Designing a nanobody against a DUF3168 protein

The target is a DUF3168 domain-containing protein from Microbacteriaceae. Its site consists of helical surface and a short stretch of loop, with a mix of hydrophobic and charged side chains.

Target sequence: MPGVELASVDELVYGFLSARVPVPVRTVVPASRPASFVRAWRTGGTTLNRVLDEPIVTVQAWASTAAEAEEIARLCHFAFLNEYTAMPLVRGVETVAGPYSDPDPDSQSPRYSLSVRMRVRAG

Starting nanobody: QVQLQESGGGLVQAGGSLRLSCAASGSTSGIFAIGWYRQAPGKQRELVAVIVSTTTLYADSVKGRFTISRDNAKNTVYLQMDSLRPEDTAVYYCNAMSNGGNSRAYWGQGTQVTVSS

The predicted pose of the binder on its target:
Amino acid sequence: MPGVELASVDELVYGFLSARVPVPVRTVVPASRPASFVRAWRTGGTTLNRVLDEPIVTVQAWASTAAEAEEIARLCHFAFLNEYTAMPLVRGVETVAGPYSDPDPDSQSPRYSLSVRMRVRAG
Amino acid sequence: QVQLQESGGGLVQAGGSLRLSCAASGSTSGIFAIGWYRQAPGKQRELVAVIVSTTTLYADSVKGRFTISRDNAKNTVYLQMDSLRPEDTAVYYCNAMSNGGNSRAYWGQGTQVTVSS
């Protein structure tokens, strides 16, 4: 058996982005929100079989200004496209939706969103 | 093609200061972000501070102590590190990110910062 337990997609993405953006990374919007943060979580995708998965991951960059939110989202997008091999078992990444303005309707907080599809091979 | 030249690392006592410099040369059009990462022994490389367009962003662990700045005339980015702590000990790397037609990261050679108690 391998000496490392397979991590969930959310855990892989959390560790990956936390090392690559200078703001907190979360899977949900925290009750006590930082001024700037990233929310990232699996929102879909196809699990082909026990060893092949193609998750869709959505990333929201929240900030005090739309410009800051866009810039954080661009950092996240760049990281996925160019450094995805740092995530174990991730063999490829493609853009589903590039960074776009997506303000939070409840709080009016500036926010940019993007989505990627990852190709994960577990063995 | 972009070349990054780092300088300013060294040994300093806790509470002290250092100033790192990163001079960029070559084809710098298309660079949208430039900044600093660090890697301590046994840890993942982490982003410390970055200028994205005109916005500066800092990791929480350095906010208030480190200041990133840019001299556009010299194509040089600086990291002023004040109130240094032993946990700031790491190799510091300059990084530039291009998101033109061909996304690409450029890295300097790294400069060691060692903060003694």

All structures and binding effects here are computed, and would need experiments to confirm them. Residues are numbered sequentially along each chain, not by an antibody scheme. Every mutation is in the binder, and each variant is built from and compared with the incumbent, the best design so far.

1. Q: Were the binder to carry F to Y at position 32, M to K at 97 and S to L at 103, how would it fare? A: Likely far worse than the incumbent, with no reliable docking. Originally, F32 in CDR1 rests on target R74 and F78, M97 in CDR3 covers target L75 and F78, and S103 only skims the surface. Putting lysine's charge on a hydrophobic patch may hurt, but the three effects cannot be separated.

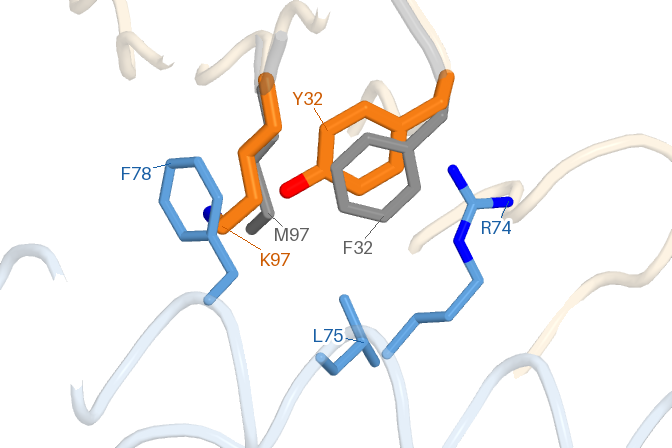
Positions 32 (F to Y) and 97 (M to K) are overlaid on the earlier pose, with old side chains gray, new ones orange and target R74, L75 and F78 blue. The close-ups each come from a single predicted structure, whose polar contacts are dashed; the description keeps to bonds found in a majority of the models.

2. Q: True or false: L to F at position 57 would cost some binding. A: False; predicted binding improves. In CDR2, the leucine lies against target P22 and E68, whereas the phenylalanine meets P22, E71 and I72. The broader ring probably fills the space between loop and helix better. Binder S103 also gains a hydrogen bond to target N82. This variant becomes the incumbent.

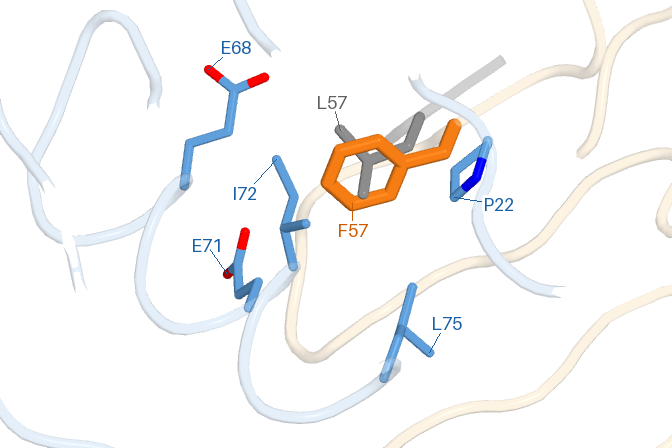
L to F at position 57 is shown with target P22, E68, E71 and I72.

3. Q: True or false: the variant with T to L at position 55 binds less tightly than the incumbent. A: True, it is predicted to bind less tightly. This CDR2 threonine hydrogen-bonds to target E71. Leucine touches target A67, E68 and E71 but loses that bond, suggesting that nonpolar contact is a poor substitute beside acidic residues. T55 stays.

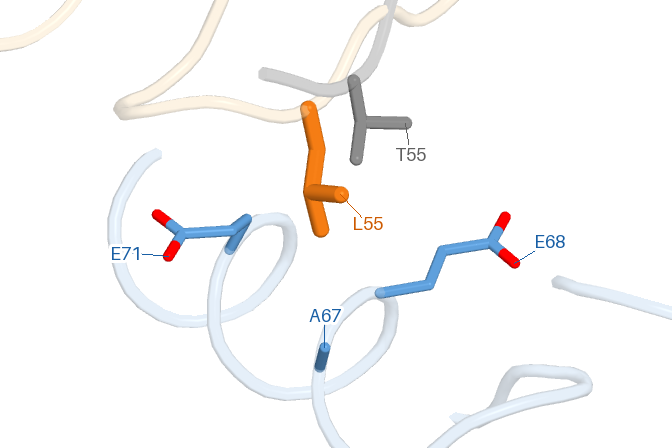
T to L at position 55 is shown with target A67, E68 and E71.

4. Q: Is V to H at position 52 positive, negative or null for affinity? A: Strongly negative, most likely. The CDR2 valine sits against target E71 and L75, and with histidine no dependable complex emerges. The larger, more polar ring may not fit so near the helix.

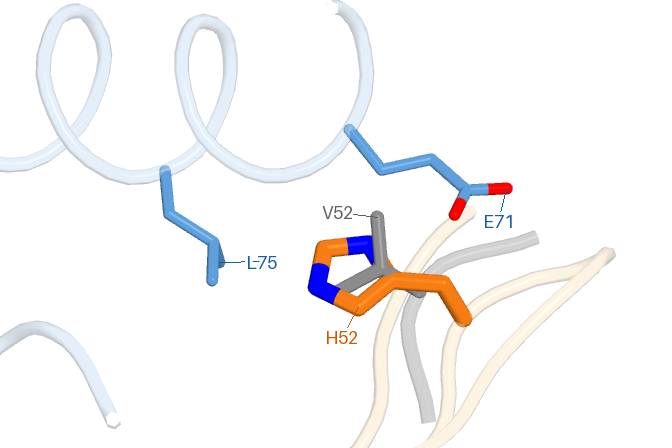
V to H at position 52 is overlaid on the earlier pose beside target E71 and L75.

5. Q: How would a binder carrying F to L at position 32 fare? A: Likely far worse than the incumbent, and its placement becomes uncertain. Leucine remains hydrophobic, but it lacks the flat aromatic face that presumably suits target R74 and F78. F32 is kept.

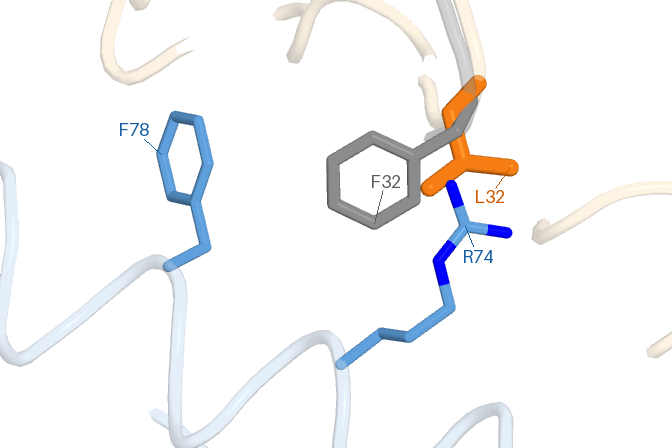
F to L at position 32 is overlaid on the earlier pose beside target R74 and F78.

6. Q: True or false: F to R at position 32, F to Y at 57 and R to F at 104 would together cost binding. A: True, a large loss is predicted, with no convincing bound arrangement. Arginine at 32 could repel target R74, while tyrosine adds a hydroxyl to the ring that meets target P22, E71 and I72. Binder R104 only brushes target F78 and N82 beforehand. No single mutation can be blamed.

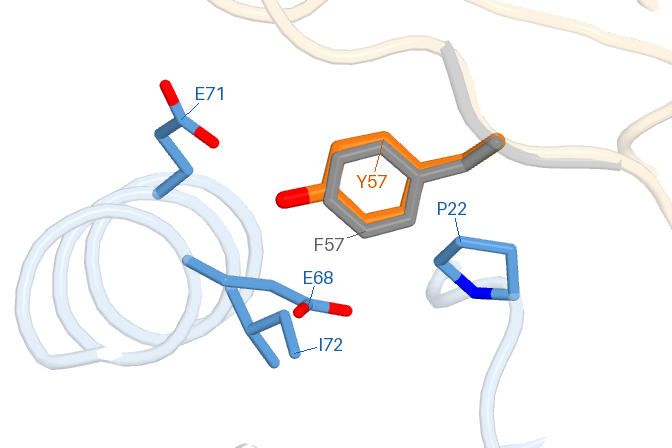
F to Y at position 57 is overlaid on the earlier pose beside target P22, E71 and I72.

7. Q: True or false: the variant with V to G at position 50, V to G at 52 and N to D at 99 binds less tightly than the incumbent. A: False; it is predicted to bind far more tightly. In CDR2, position 50 gives up a faint contact with target L75, and position 52 goes from resting on target E71 and L75 to grazing E71. In CDR3, D99 forms a salt bridge with target R74, which the asparagine hardly reaches.

The binder also shifts. Its F32 gains target L75, and its framework Y37 meets and hydrogen-bonds to target E83. Meanwhile its L47 leaves target V21 and P22, and its F57 leaves target E71. The glycines may make room for this reseating while the charge pair anchors it, though the credit belongs to the set. All three mutations are carried forward.

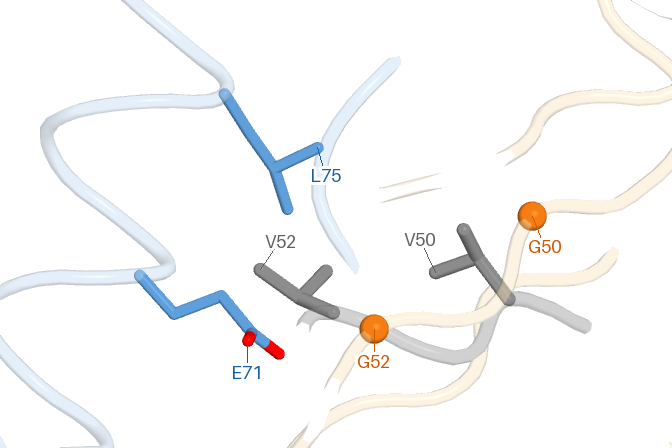
V to G at positions 50 and 52 is shown with target E71 and L75.

8. Q: Are G to N at position 52, F to N at 57 and G to D at 101 jointly positive, negative or null for affinity? A: Strongly negative, most likely, and the binder cannot be placed reliably. The incumbent's F57 now spans target A19, R20, V21 and P22, so losing that ring is a plausible cause. Crowding at 52 could contribute, as could the new charge at 101, where glycine has no lasting target contact.

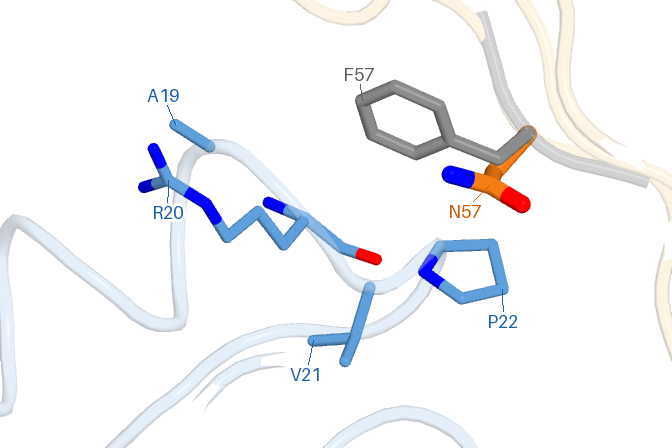
F to N at position 57 is overlaid on the earlier pose beside target A19, R20, V21 and P22.

9. Q: Were the binder to carry T to W at position 54, how would it fare? A: Likely better than the incumbent. The CDR2 threonine touches target A67 and E68 and hydrogen-bonds to E71. Tryptophan gives up the side-chain bond, keeps the backbone one and extends its packing to E71. The broad indole seems to more than repay the lost hydroxyl, and this variant takes over as incumbent.

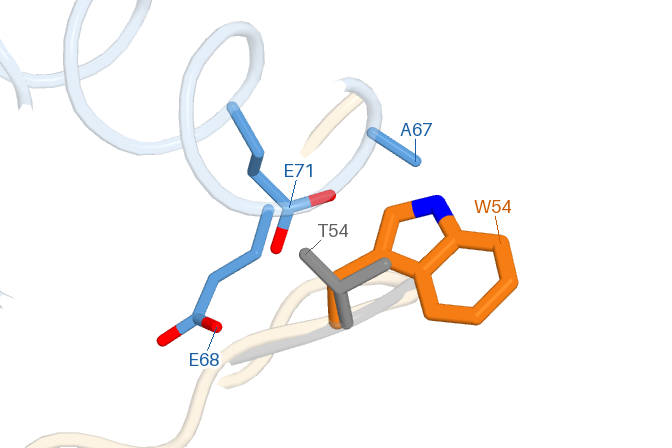
T to W at position 54 is shown with target A67, E68 and E71.

10. Q: True or false: G to Y at position 52, N to R at 95 and D to E at 99 would cost binding. A: True, a heavy loss is expected, and no trustworthy complex forms. Binder G52 and N95 lightly touch target E71 and F78, respectively, so bulky replacements may collide there. Glutamate keeps the charge at 99 but could misalign the salt bridge to target R74. Their shares are unresolved here.

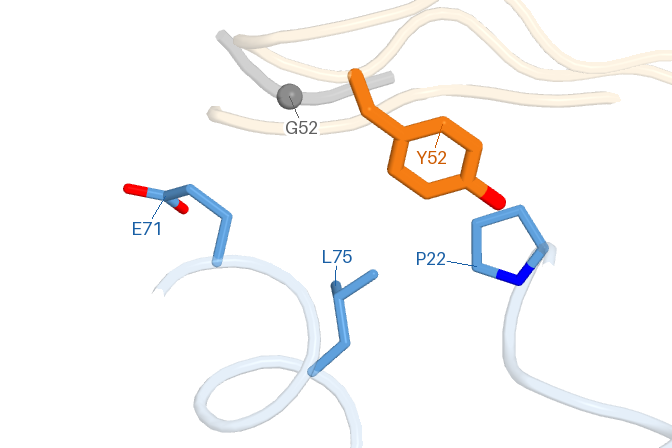
G to Y at position 52 is shown with target P22, E71 and L75.

11. Q: True or false: the variant with S to A at position 103 binds less tightly than the incumbent. A: False; predicted binding is roughly equal. Serine rests on target L81, whereas alanine meets target F78 and makes a backbone hydrogen bond to N82. Binder F32 loses its contact with F78, so gains and losses may cancel. The incumbent stays, with S103.

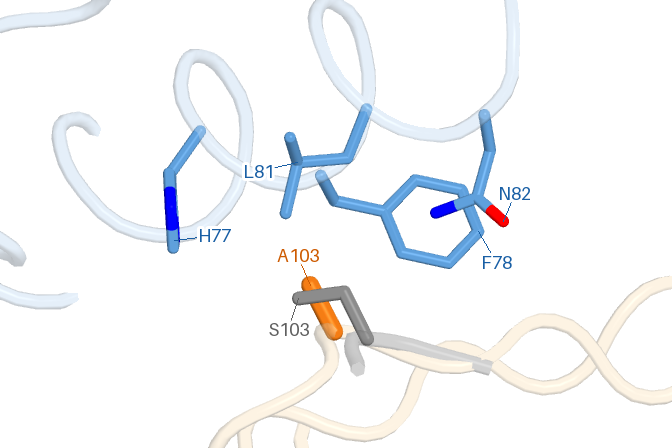
S to A at position 103 is shown with target F78, L81 and N82.

12. Q: Is A to K at position 96 positive, negative or null for affinity? A: Strongly negative, most likely, with no clear docking. This CDR3 alanine has no persistent target contact, so contacts do not explain the result. A long, charged side chain might disturb the binder's own loop.

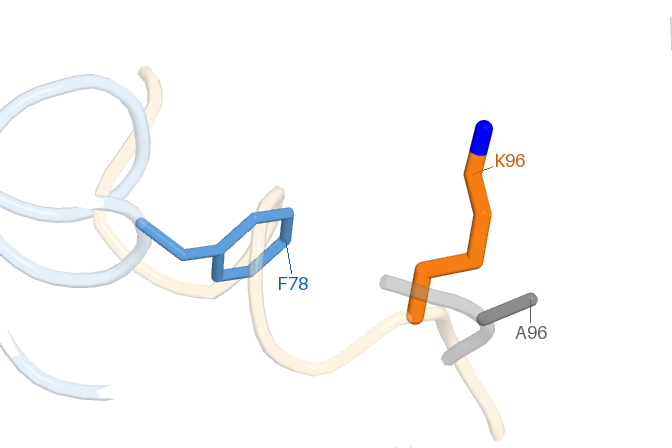
A to K at position 96 is overlaid on the earlier pose with target F78.

13. Q: With W to Y at position 54, T to P at 56 and S to F at 103, how would the binder fare? A: Likely far worse than the incumbent, with its placement in doubt. Tyrosine offers target A67, E68 and E71 a smaller ring, proline may distort CDR2 where threonine grazes target P22, and phenylalanine may crowd target L81. Any of these could be responsible.

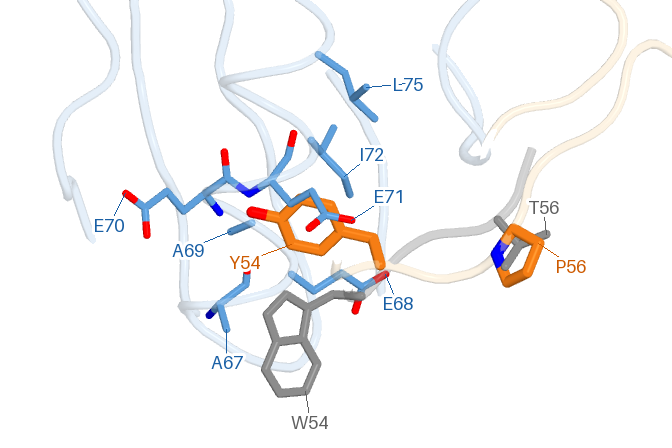
Positions 54 (W to Y) and 56 (T to P) are overlaid on the earlier pose beside target A67, E68 and E71.

14. Q: True or false: T to R at position 55 would cost some binding. A: True, the predicted loss is large, leaving no credible bound structure. T55 now nestles against target P22 and E71, bonding to E71 through both backbone and side chain. Arginine complements the charge but is probably too long. As with leucine, a compact hydroxyl-bearing residue appears hard to replace.

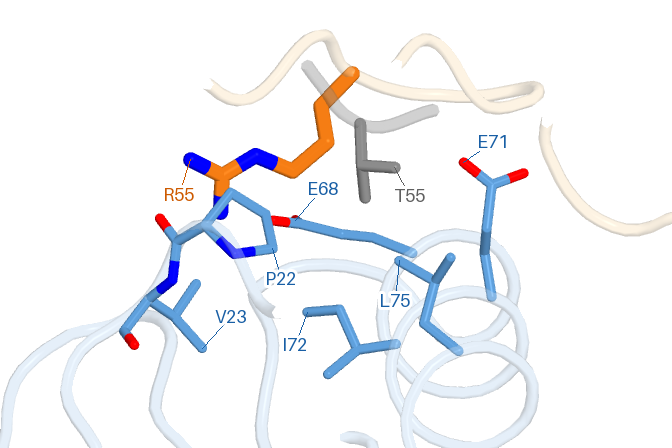
T to R at position 55 is overlaid on the earlier pose beside target P22, E68 and E71.

15. Q: True or false: the variant with A to G at position 33, S to G at 53 and S to P at 103 binds less tightly than the incumbent. A: True, its computed binding is much weaker. Position 33 loses a light touch on target L75, position 103 leaves target L81, and binder T55 stops packing against target E71. Position 53 keeps its backbone bond to E71. The lost contacts, or altered loop flexibility, may add up.

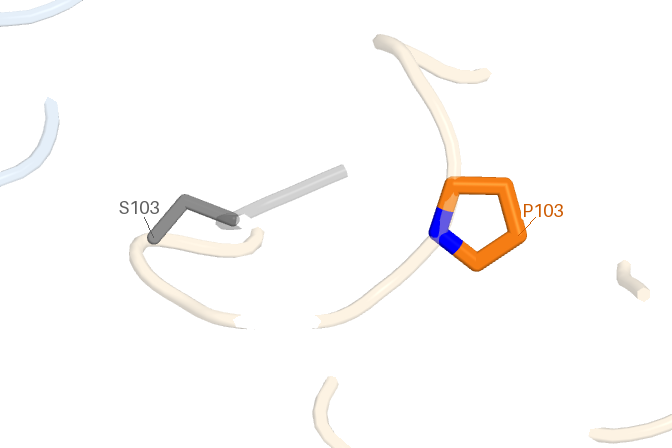
S to P at position 103 is shown with the old binder overlaid on the new pose and no target residue close enough to draw.

16. Q: Is A to V at position 33 positive, negative or null for affinity? A: Strongly negative, most likely. In CDR1, valine presses on target L75, which alanine only brushes, but the binder shifts. Its Y37, T55 and F57 lose packing against target E83, E71 and A19, respectively. One local gain apparently unsettles the wider fit.

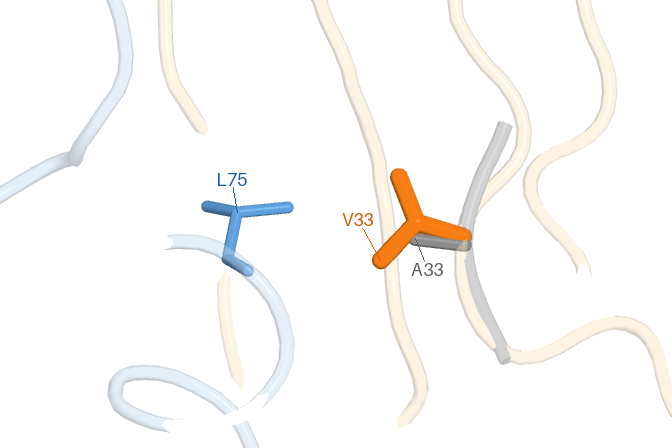
A to V at position 33 is shown with target L75.

17. Q: Were the binder to carry G to Y at position 52 alone, how would it fare? A: Likely far worse than the incumbent. Glycine just reaches target E71, and tyrosine yields no reliable complex. This mutation is thus damaging even without its companions from variant 10, supporting the inference that there is little room here.

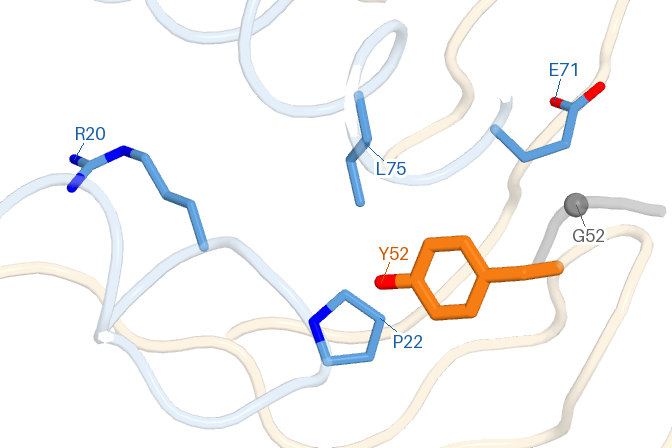
G to Y at position 52 is shown with target R20, P22, E71 and L75.

The best design overall is variant 9, which combines V to G at positions 50 and 52, T to W at 54, L to F at 57 and N to D at 99. It is predicted to bind far better than the starting nanobody, with a confidently modelled interface.

Final sequence: QVQLQESGGGLVQAGGSLRLSCAASGSTSGIFAIGWYRQAPGKQRELVAGIGSWTTFYADSVKGRFTISRDNAKNTVYLQMDSLRPEDTAVYYCNAMSDGGNSRAYWGQGTQVTVSS

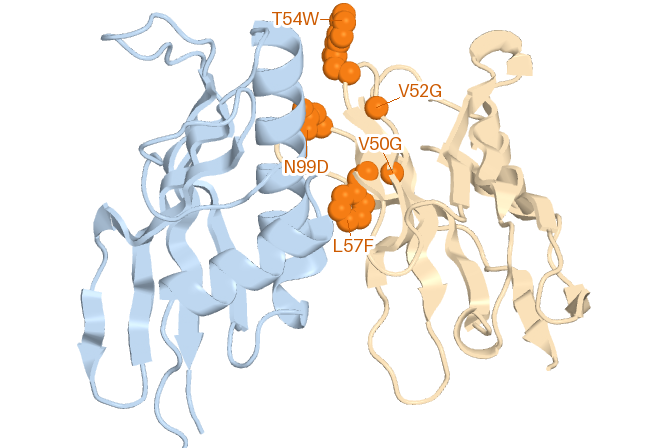
The final complex shows the target in pale blue and the binder in pale orange, with side chains that differ from the start as orange spheres.

The predictions favor aromatic binder residues at three places: F32 against target R74, L75 and F78, W54 against target A67, E68 and E71, and F57 across target A19 to P22. Binder M97 and A105 add nonpolar cover for target F78, and binder L47 leans on target R20. Polar contacts complete the fit. Binder positions 53 to 55 hold target E71 through backbone hydrogen bonds and the T55 hydroxyl, an aspartate at 99 pairs with target R74, and Y37 bonds to target E83.

The predictions also favor keeping certain binder positions small: alanine at 33 and 96, serine or alanine at 103, and glycine at 50 and 52, whose benefit is seen only together with D99. They argue against adding bulk at 33 or 52, putting lysine at 96, trading the ring at 32 for leucine, or replacing T55 with a longer side chain, even one whose charge seems to match the target.